# Side-chain replacements in a minibinder against a MarR family regulator

The binder covers a mostly helical surface of a MarR family transcriptional regulator from Dehalococcoidia, where a patch of aromatic and aliphatic side chains is bordered by charged ones, many of them acidic. Two helices of the 85-residue binder lie against this surface.

Target sequence: MEYSEAYKWDPNDAASLLLMRSRRAIYKELEKAYFKIGISPEQAGVFDQIATKGKATISDITHRLLREPHTILGLINRMEANGLIFKEKDPDNHSMITISLTEKGYDVYWQMLEIRNNMVKPTSVLADDEREQLEKLLQKILDASLDRLGKYIGNKDAQ

Starting binder sequence: SVKEVLEMYGKDTSHFNFVMAQLNFLLKYLQRKLAEEVAKGDNPAEAADYANKVGKALGMMAQETKEYGKRVKKIMKKLAEELAK

Predicted structure:
Amino acid sequence: MEYSEAYKWDPNDAASLLLMRSRRAIYKELEKAYFKIGISPEQAGVFDQIATKGKATISDITHRLLREPHTILGLINRMEANGLIFKEKDPDNHSMITISLTEKGYDVYWQMLEIRNNMVKPTSVLADDEREQLEKLLQKILDASLDRLGKYIGNKDAQ
Amino acid sequence: SVKEVLEMYGKDTSHFNFVMAQLNFLLKYLQRKLAEEVAKGDNPAEAADYANKVGKALGMMAQETKEYGKRVKKIMKKLAEELAK
Repeated sequence: MEYSEAYKWDPNDAASLLLMRSRRAIYKELEKAYFKIGISPEQAGVFDQIATKGKATISDITHRLLREPHTILGLINRMEANGLIFKEKDPDNHSMITISLTEKGYDVYWQMLEIRNNMVKPTSVLADDEREQLEKLLQKILDASLDRLGKYIGNKDAQ
Repeated sequence: SVKEVLEMYGKDTSHFNFVMAQLNFLLKYLQRKLAEEVAKGDNPAEAADYANKVGKALGMMAQETKEYGKRVKKIMKKLAEELAK
């Protein structure tokens, strides 16, 4: 069978439906787990990005979380209002705002990692080779979808 | 292919470095808080709590390093197999 870019999406594609439903189920597990410390799975993603270098820009977070900039800004504003993060202007680039953790933010992030560490990992039901193959397949699907959207974050950032 | 195995190694290593950076970021914070509480000397329960958290963070880092080593060993075996073709 010949594949082409014109091949239409099949709404009964069982693999696509399972992918979307699996994502929703895993998200619900995270939402439930983080409920007691008052953060969302999206906010957990912001914490992860900040922890990489101790600070992050809106652009860093947007690229990592694959969300619209205004959605990320709203999320950041709520986290700041809750005392978890603070914003600073870069002294060398006044148009660049960086996001860092407050003392409360550090404590909440520790609690978040404790919760995550004690959760059953979604892929733990898979053998090692199945997990490796799933990662490859998901990357192929992701790359193709991002290309169709005209957003190829890895390519722009990697160059 | 060899290229695919090397990409797999690079991605796995980048993920490992990301996770280790997160843990080290918290470890540095926890170590600083422990030193501050010990120096103040007025809240031994708080100091003990930070000490326990430092130990747990180091344990998490050790476990992540162990799991990374297992994955890289398998990736290097795959690389050797591809090179032998």

All structures and binding outcomes described here are computational predictions, not measurements. Each variant makes one replacement in the template, the best design up to that point, and is compared with it.

## 1. F25R

F25R, in helix 1, reduces predicted binding. Binder Phe25 rests against target Ala51, Gly54, Leu101 and Tyr106, whereas the arginine variant cannot be placed reliably on the target. This largely nonpolar site probably disfavors a positive charge.

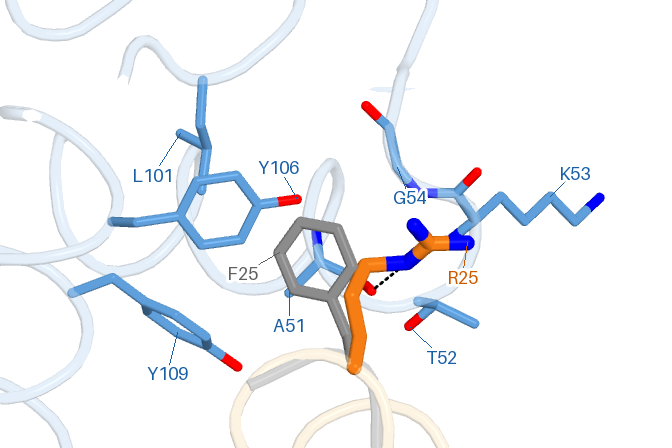
F25R near target Ala51, Gly54, Leu101 and Tyr106, with the old side chain gray, the new one orange and target residues blue. Only one of the repeated predictions is pictured each time, with dashes for its possible hydrogen bonds; the text goes by what most predictions agree on, which may be fewer bonds.

## 2. K11R

K11R, in helix 1, is expected to enhance affinity greatly and enters the template. The lysine only grazes target Gln139, while arginine also brushes Glu135 and Lys136. Elsewhere, binder Glu4 gains a salt bridge to target Lys136, binder Met8 meets target Glu132, and binder Gln22 trades hydrogen bonds with target Asp48 and Tyr109 for one with Arg116. The gain may reflect these wider shifts, since arginine's own contacts hardly explain it.

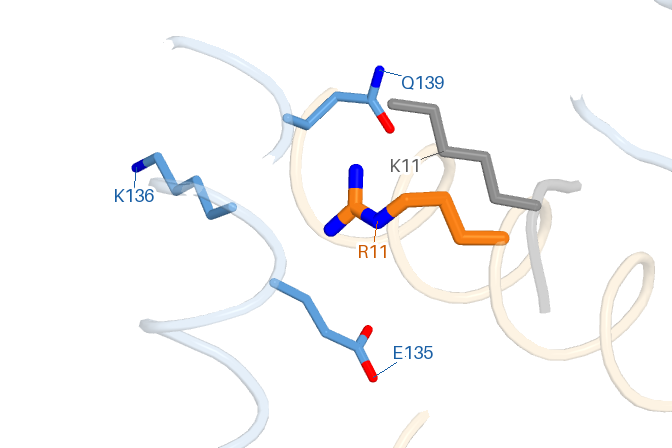
K11R with target Glu135, Lys136 and Gln139.

## 3. Y29L

Predicted binding is sharply reduced by Y29L. The helix 1 tyrosine lies against target Tyr106 and hydrogen-bonds to Glu103 and Asp107; with leucine, no dependable bound arrangement emerges. Leucine has neither ring nor hydroxyl, which suggests that combined packing and hydrogen bonding matter here.

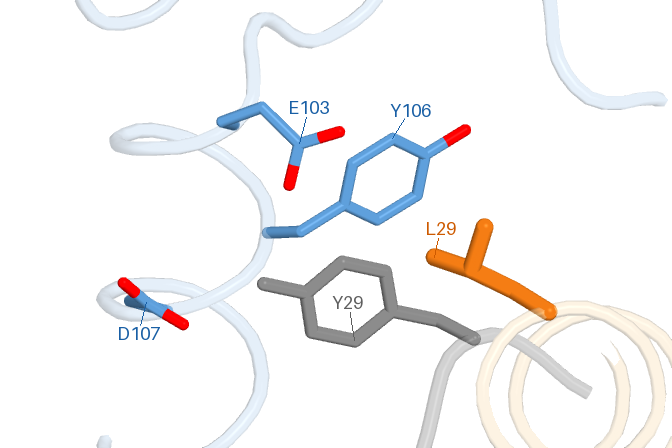
Y29L with target Glu103, Tyr106 and Asp107.

## 4. L30V

L30V is expected to reduce affinity. Both side chains reach from helix 1 to target Trp110, so the contacts leave the loss unexplained. Valine's shorter reach or lower helix propensity may be responsible.

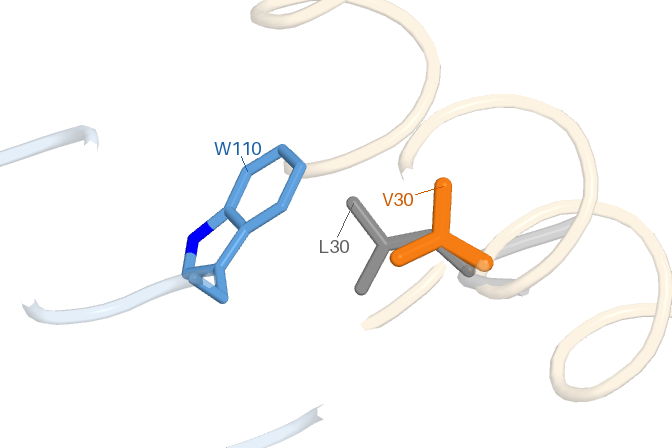
L30V beside target Trp110.

## 5. E4L

With E4L, near the start of helix 1, predicted binding is reduced. A salt bridge to target Lys136 gives way to a glancing contact. Losing the charge pair is the likely cost, even though binder Gln22 regains its hydrogen bond to target Asp48.

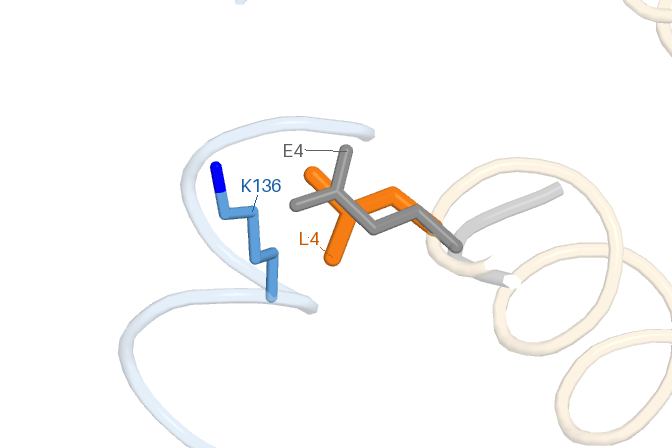
E4L beside target Lys136.

## 6. K53L

K53L, in helix 2, greatly reduces predicted binding. Binder Lys53 lies against target Trp110, which leucine scarcely reaches, and binder Gln22 returns to its original hydrogen-bond partners. A long, flexible chain may fit along the indole ring better than a branched one.

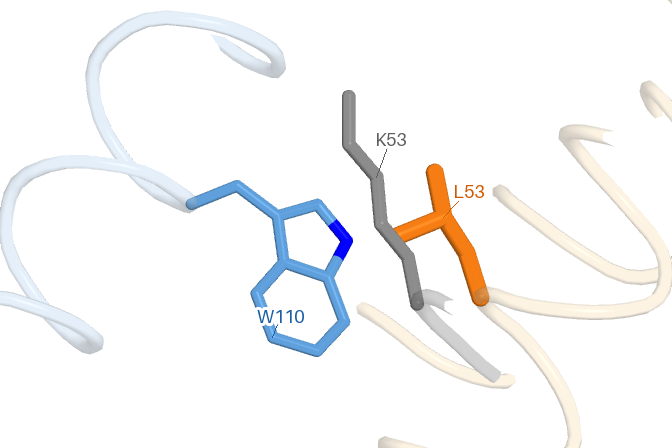
K53L beside target Trp110.

## 7. A21L

Predicted binding is unchanged by A21L, and the template keeps alanine. Either helix 1 residue makes only marginal contact with target Ala51 and Thr52. The neighboring binder Gln22 changes partners, but the added bulk brings no firm packing.

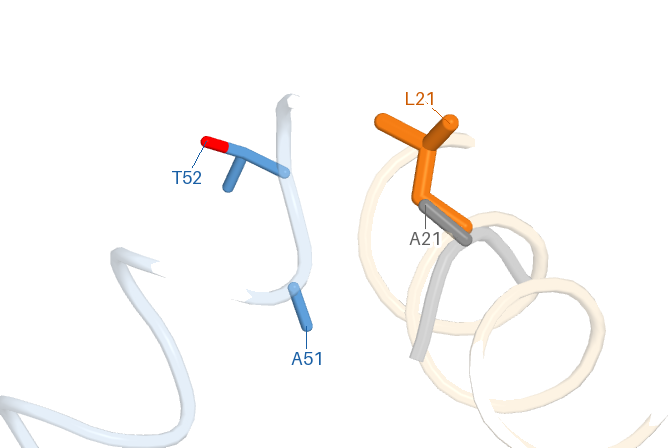
A21L with target Ala51 and Thr52.

## 8. F18E

F18E improves predicted binding and is carried forward. The helix 1 phenylalanine sits against target Asp48 and Arg64, whereas glutamate contacts Thr52 and forms a salt bridge with Arg64. Binder Ala21 also settles against target Thr52, and binder Gln22 moves its hydrogen bond there from target Arg116. A complementary charge appears to suit this polar spot better than a ring.

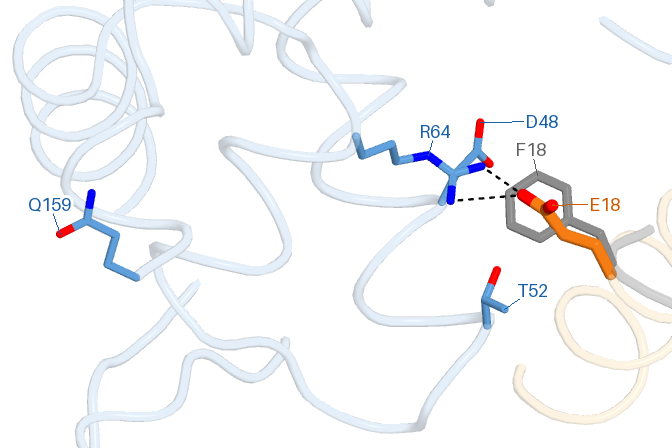
F18E with target Asp48, Thr52 and Arg64.

## 9. K78N

K78N, late in helix 2, leaves predicted binding about the same and is not retained. Asparagine gives up the salt bridge to target Glu132 and finds no stable partner. Binder Lys74 switches from target Asp128 to Glu132, possibly compensating.

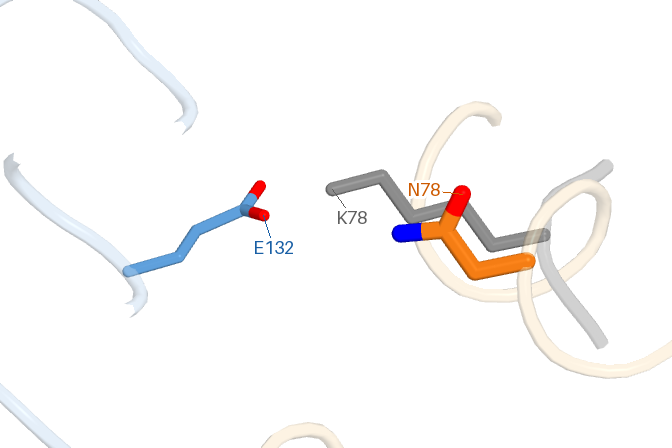
K78N beside target Glu132.

## 10. L26Y

A large reduction in affinity is expected from L26Y, in helix 1. Leucine contacts target Tyr109, Trp110 and Leu113; tyrosine exchanges Leu113 for Tyr106. Binder Leu30 and Ala57 both lose target Trp110, and binder Arg11 loses the salt bridge it now makes with target Glu135. The bulky ring plausibly disrupts the surrounding packing.

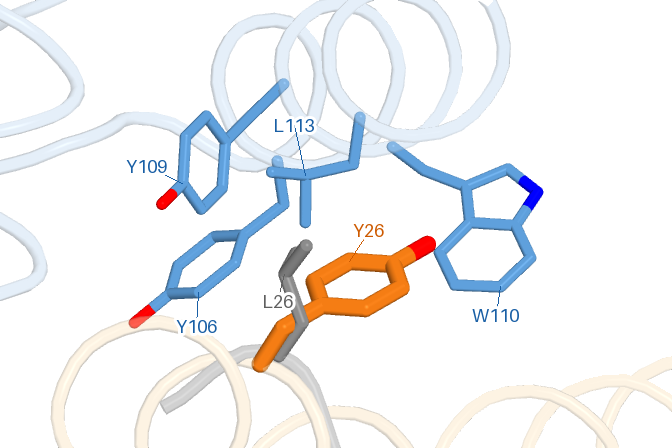
L26Y with target Tyr106, Tyr109, Trp110 and Leu113.

## 11. K74F

K74F has little effect on predicted binding, so the template stands. The salt bridge from helix 2 to target Asp128 is replaced by ring contacts with Asp128, Asp129 and Glu132, while binder Lys78 loses its own bridge. The new packing may offset the lost charge pairs.

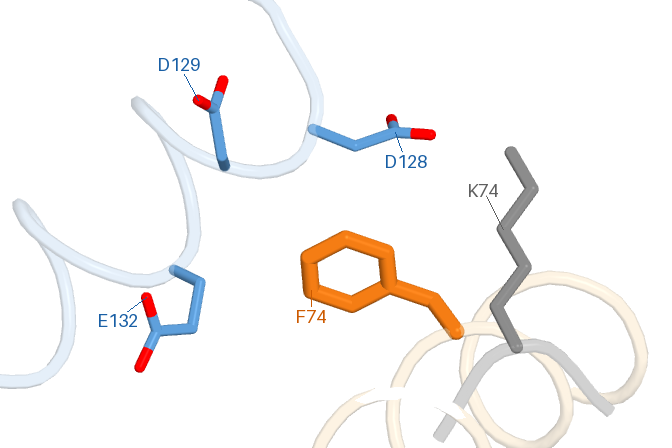
K74F with target Asp128, Asp129 and Glu132.

## 12. R11Q

Predicted binding holds steady with R11Q, and arginine stays. Glutamine forfeits the salt bridge to target Glu135 and only skims Gln139, while binder Tyr29 gains a hydrogen bond to target Glu103. A positive charge at position 11 therefore seems dispensable in this template.

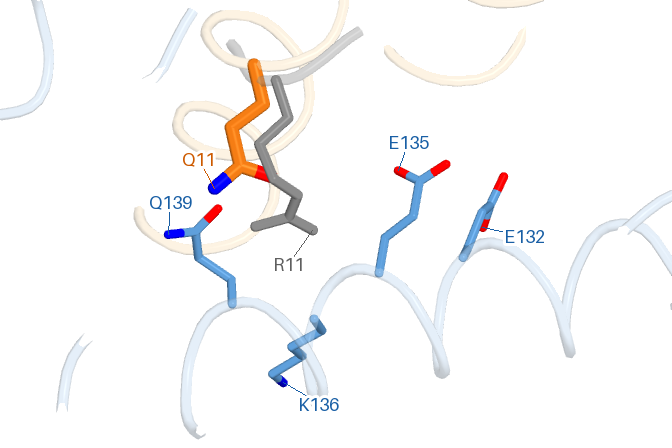
R11Q with target Glu135, Lys136 and Gln139.

## 13. A57V

A57V, in helix 2, is not expected to alter affinity and is set aside. Both residues touch target Trp110. With valine, binder Leu26 loses target Tyr109 and Leu113, so the extra volume may redistribute packing without improving it.

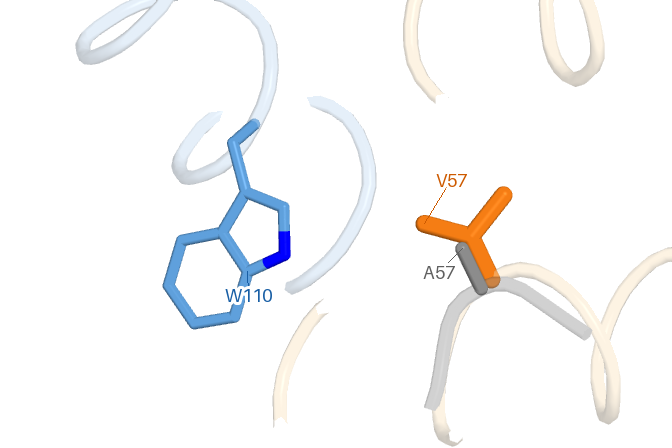
A57V beside target Trp110.

## 14. L26I

Predicted binding is improved by L26I, which joins the template. Isoleucine keeps leucine's contacts with target Tyr109, Trp110 and Leu113 and adds Tyr106, while binder Met60 now reaches target Trp110. As the two residues are isomers, the benefit probably comes from shape: isoleucine spans the patch without the disruption seen with tyrosine.

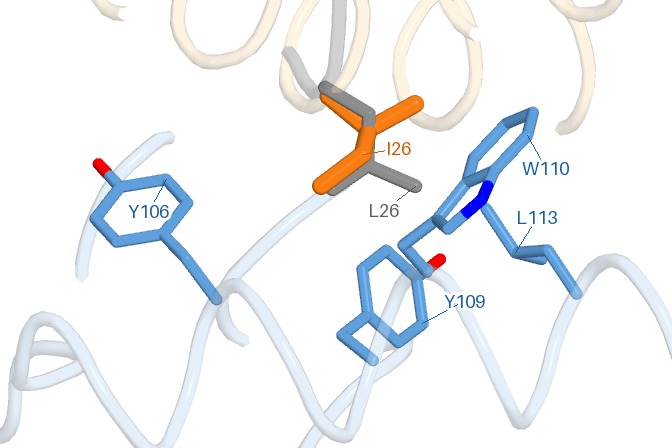
L26I with target Tyr106, Tyr109, Trp110 and Leu113.

## 15. K53M

K53M leaves predicted binding unchanged, and lysine is kept. Methionine preserves the packing against target Trp110 that leucine largely lost. This implies that a long, unbranched chain matters more here than charge.

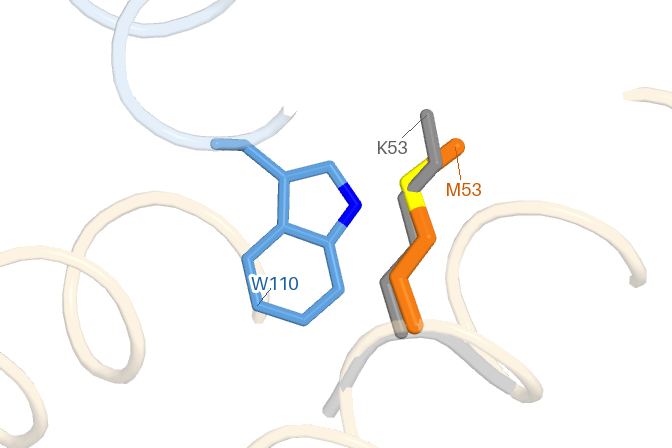
K53M beside target Trp110.

## 16. F25T

With F25T, predicted binding is comparable, and the template retains phenylalanine. Threonine keeps target Ala51 and Tyr106 but loses Gly54, Leu101 and Tyr109. New hydrogen bonds to the target backbone may compensate, one from binder Thr25 to Ala51 and another from binder Gln22 to Asp48.

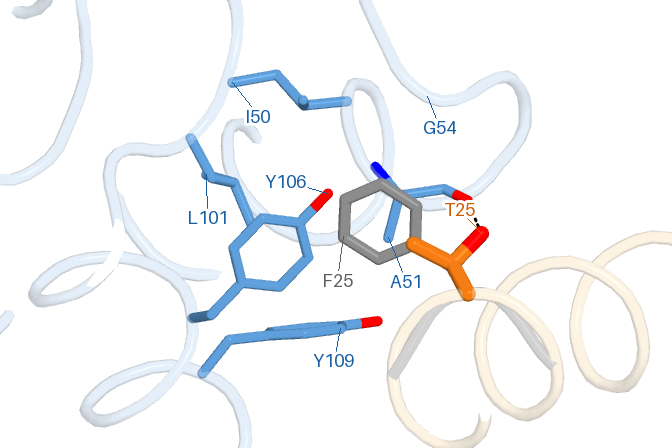
F25T with target Ala51, Gly54, Leu101, Tyr106 and Tyr109.

## 17. K74H

No appreciable change in affinity is expected from K74H, which is not adopted. A hydrogen bond to target Glu132 replaces the salt bridge to Asp128. Together with K74F, this points to a permissive position.

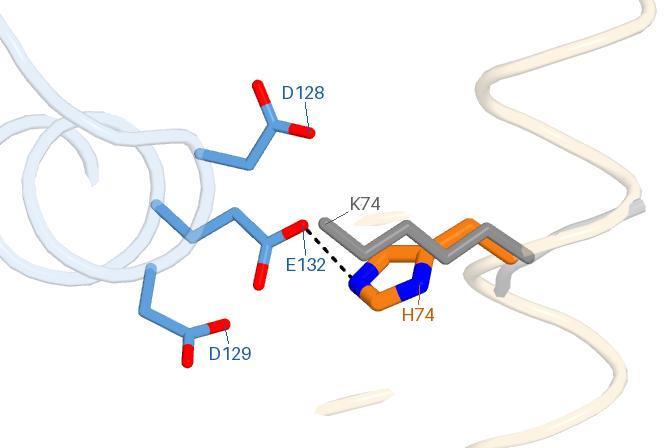
K74H with target Asp128, Asp129 and Glu132.

## 18. F25K

F25K is expected to reduce affinity. Like threonine, lysine retains only target Ala51 and Tyr106 among the ring's partners, but it adds no backbone hydrogen bond. Binder Ile26 also loses target Tyr109, and binder Ala21 loses target Thr52. As with arginine, a long cationic chain seems poorly suited to this site.

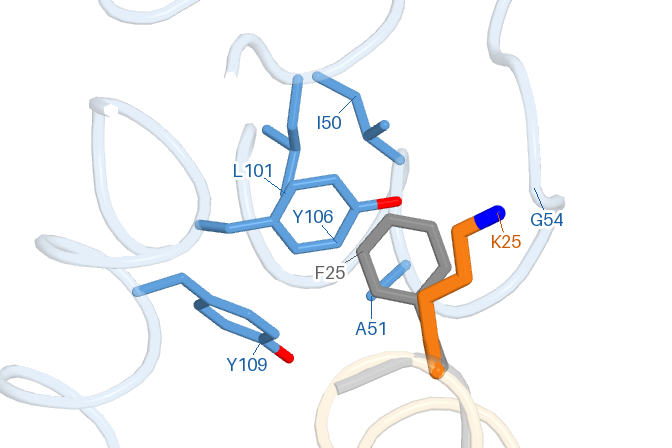
F25K with target Ala51, Gly54, Leu101, Tyr106 and Tyr109.

## Final design and target preferences

The best design combines K11R, F18E and L26I. Its interface is modelled with confidence, and its predicted binding is greatly improved over the start.

Final binder sequence: SVKEVLEMYGRDTSHFNEVMAQLNFILKYLQRKLAEEVAKGDNPAEAADYANKVGKALGMMAQETKEYGKRVKKIMKKLAEELAK

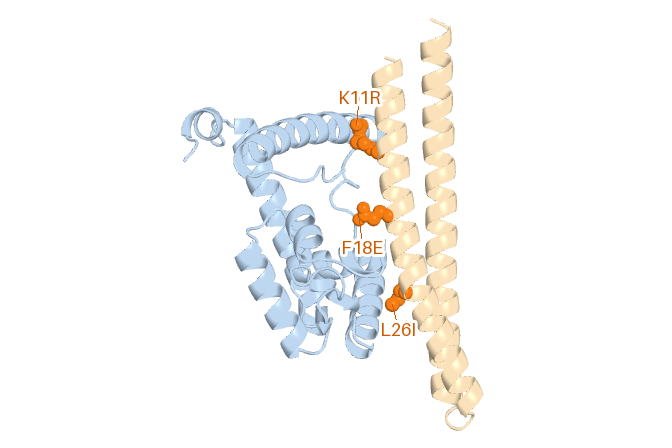
The final complex, with the target pale blue, the binder pale orange and the side chains from K11R, F18E and L26I as orange spheres.

The predictions favor close packing around target Tyr106, Tyr109 and Trp110. On the binder, this means isoleucine at 26, tyrosine at 29, leucine at 30 and a long, unbranched lysine or methionine at 53. Position 25 accepts either phenylalanine or a hydrogen-bonding threonine.

Around this core, they favor binder glutamates at 4 and 18, facing target Lys136 and Arg64 respectively. At binder position 11, arginine is preferred to lysine, and glutamine serves about as well as arginine. Positions 21, 57, 74 and 78 tolerate the single replacements tried, without gain.

The modelled losses argue against a positive charge at binder position 25, a bulky tyrosine at 26, valine at 30, and leucine at 4, 29 or 53.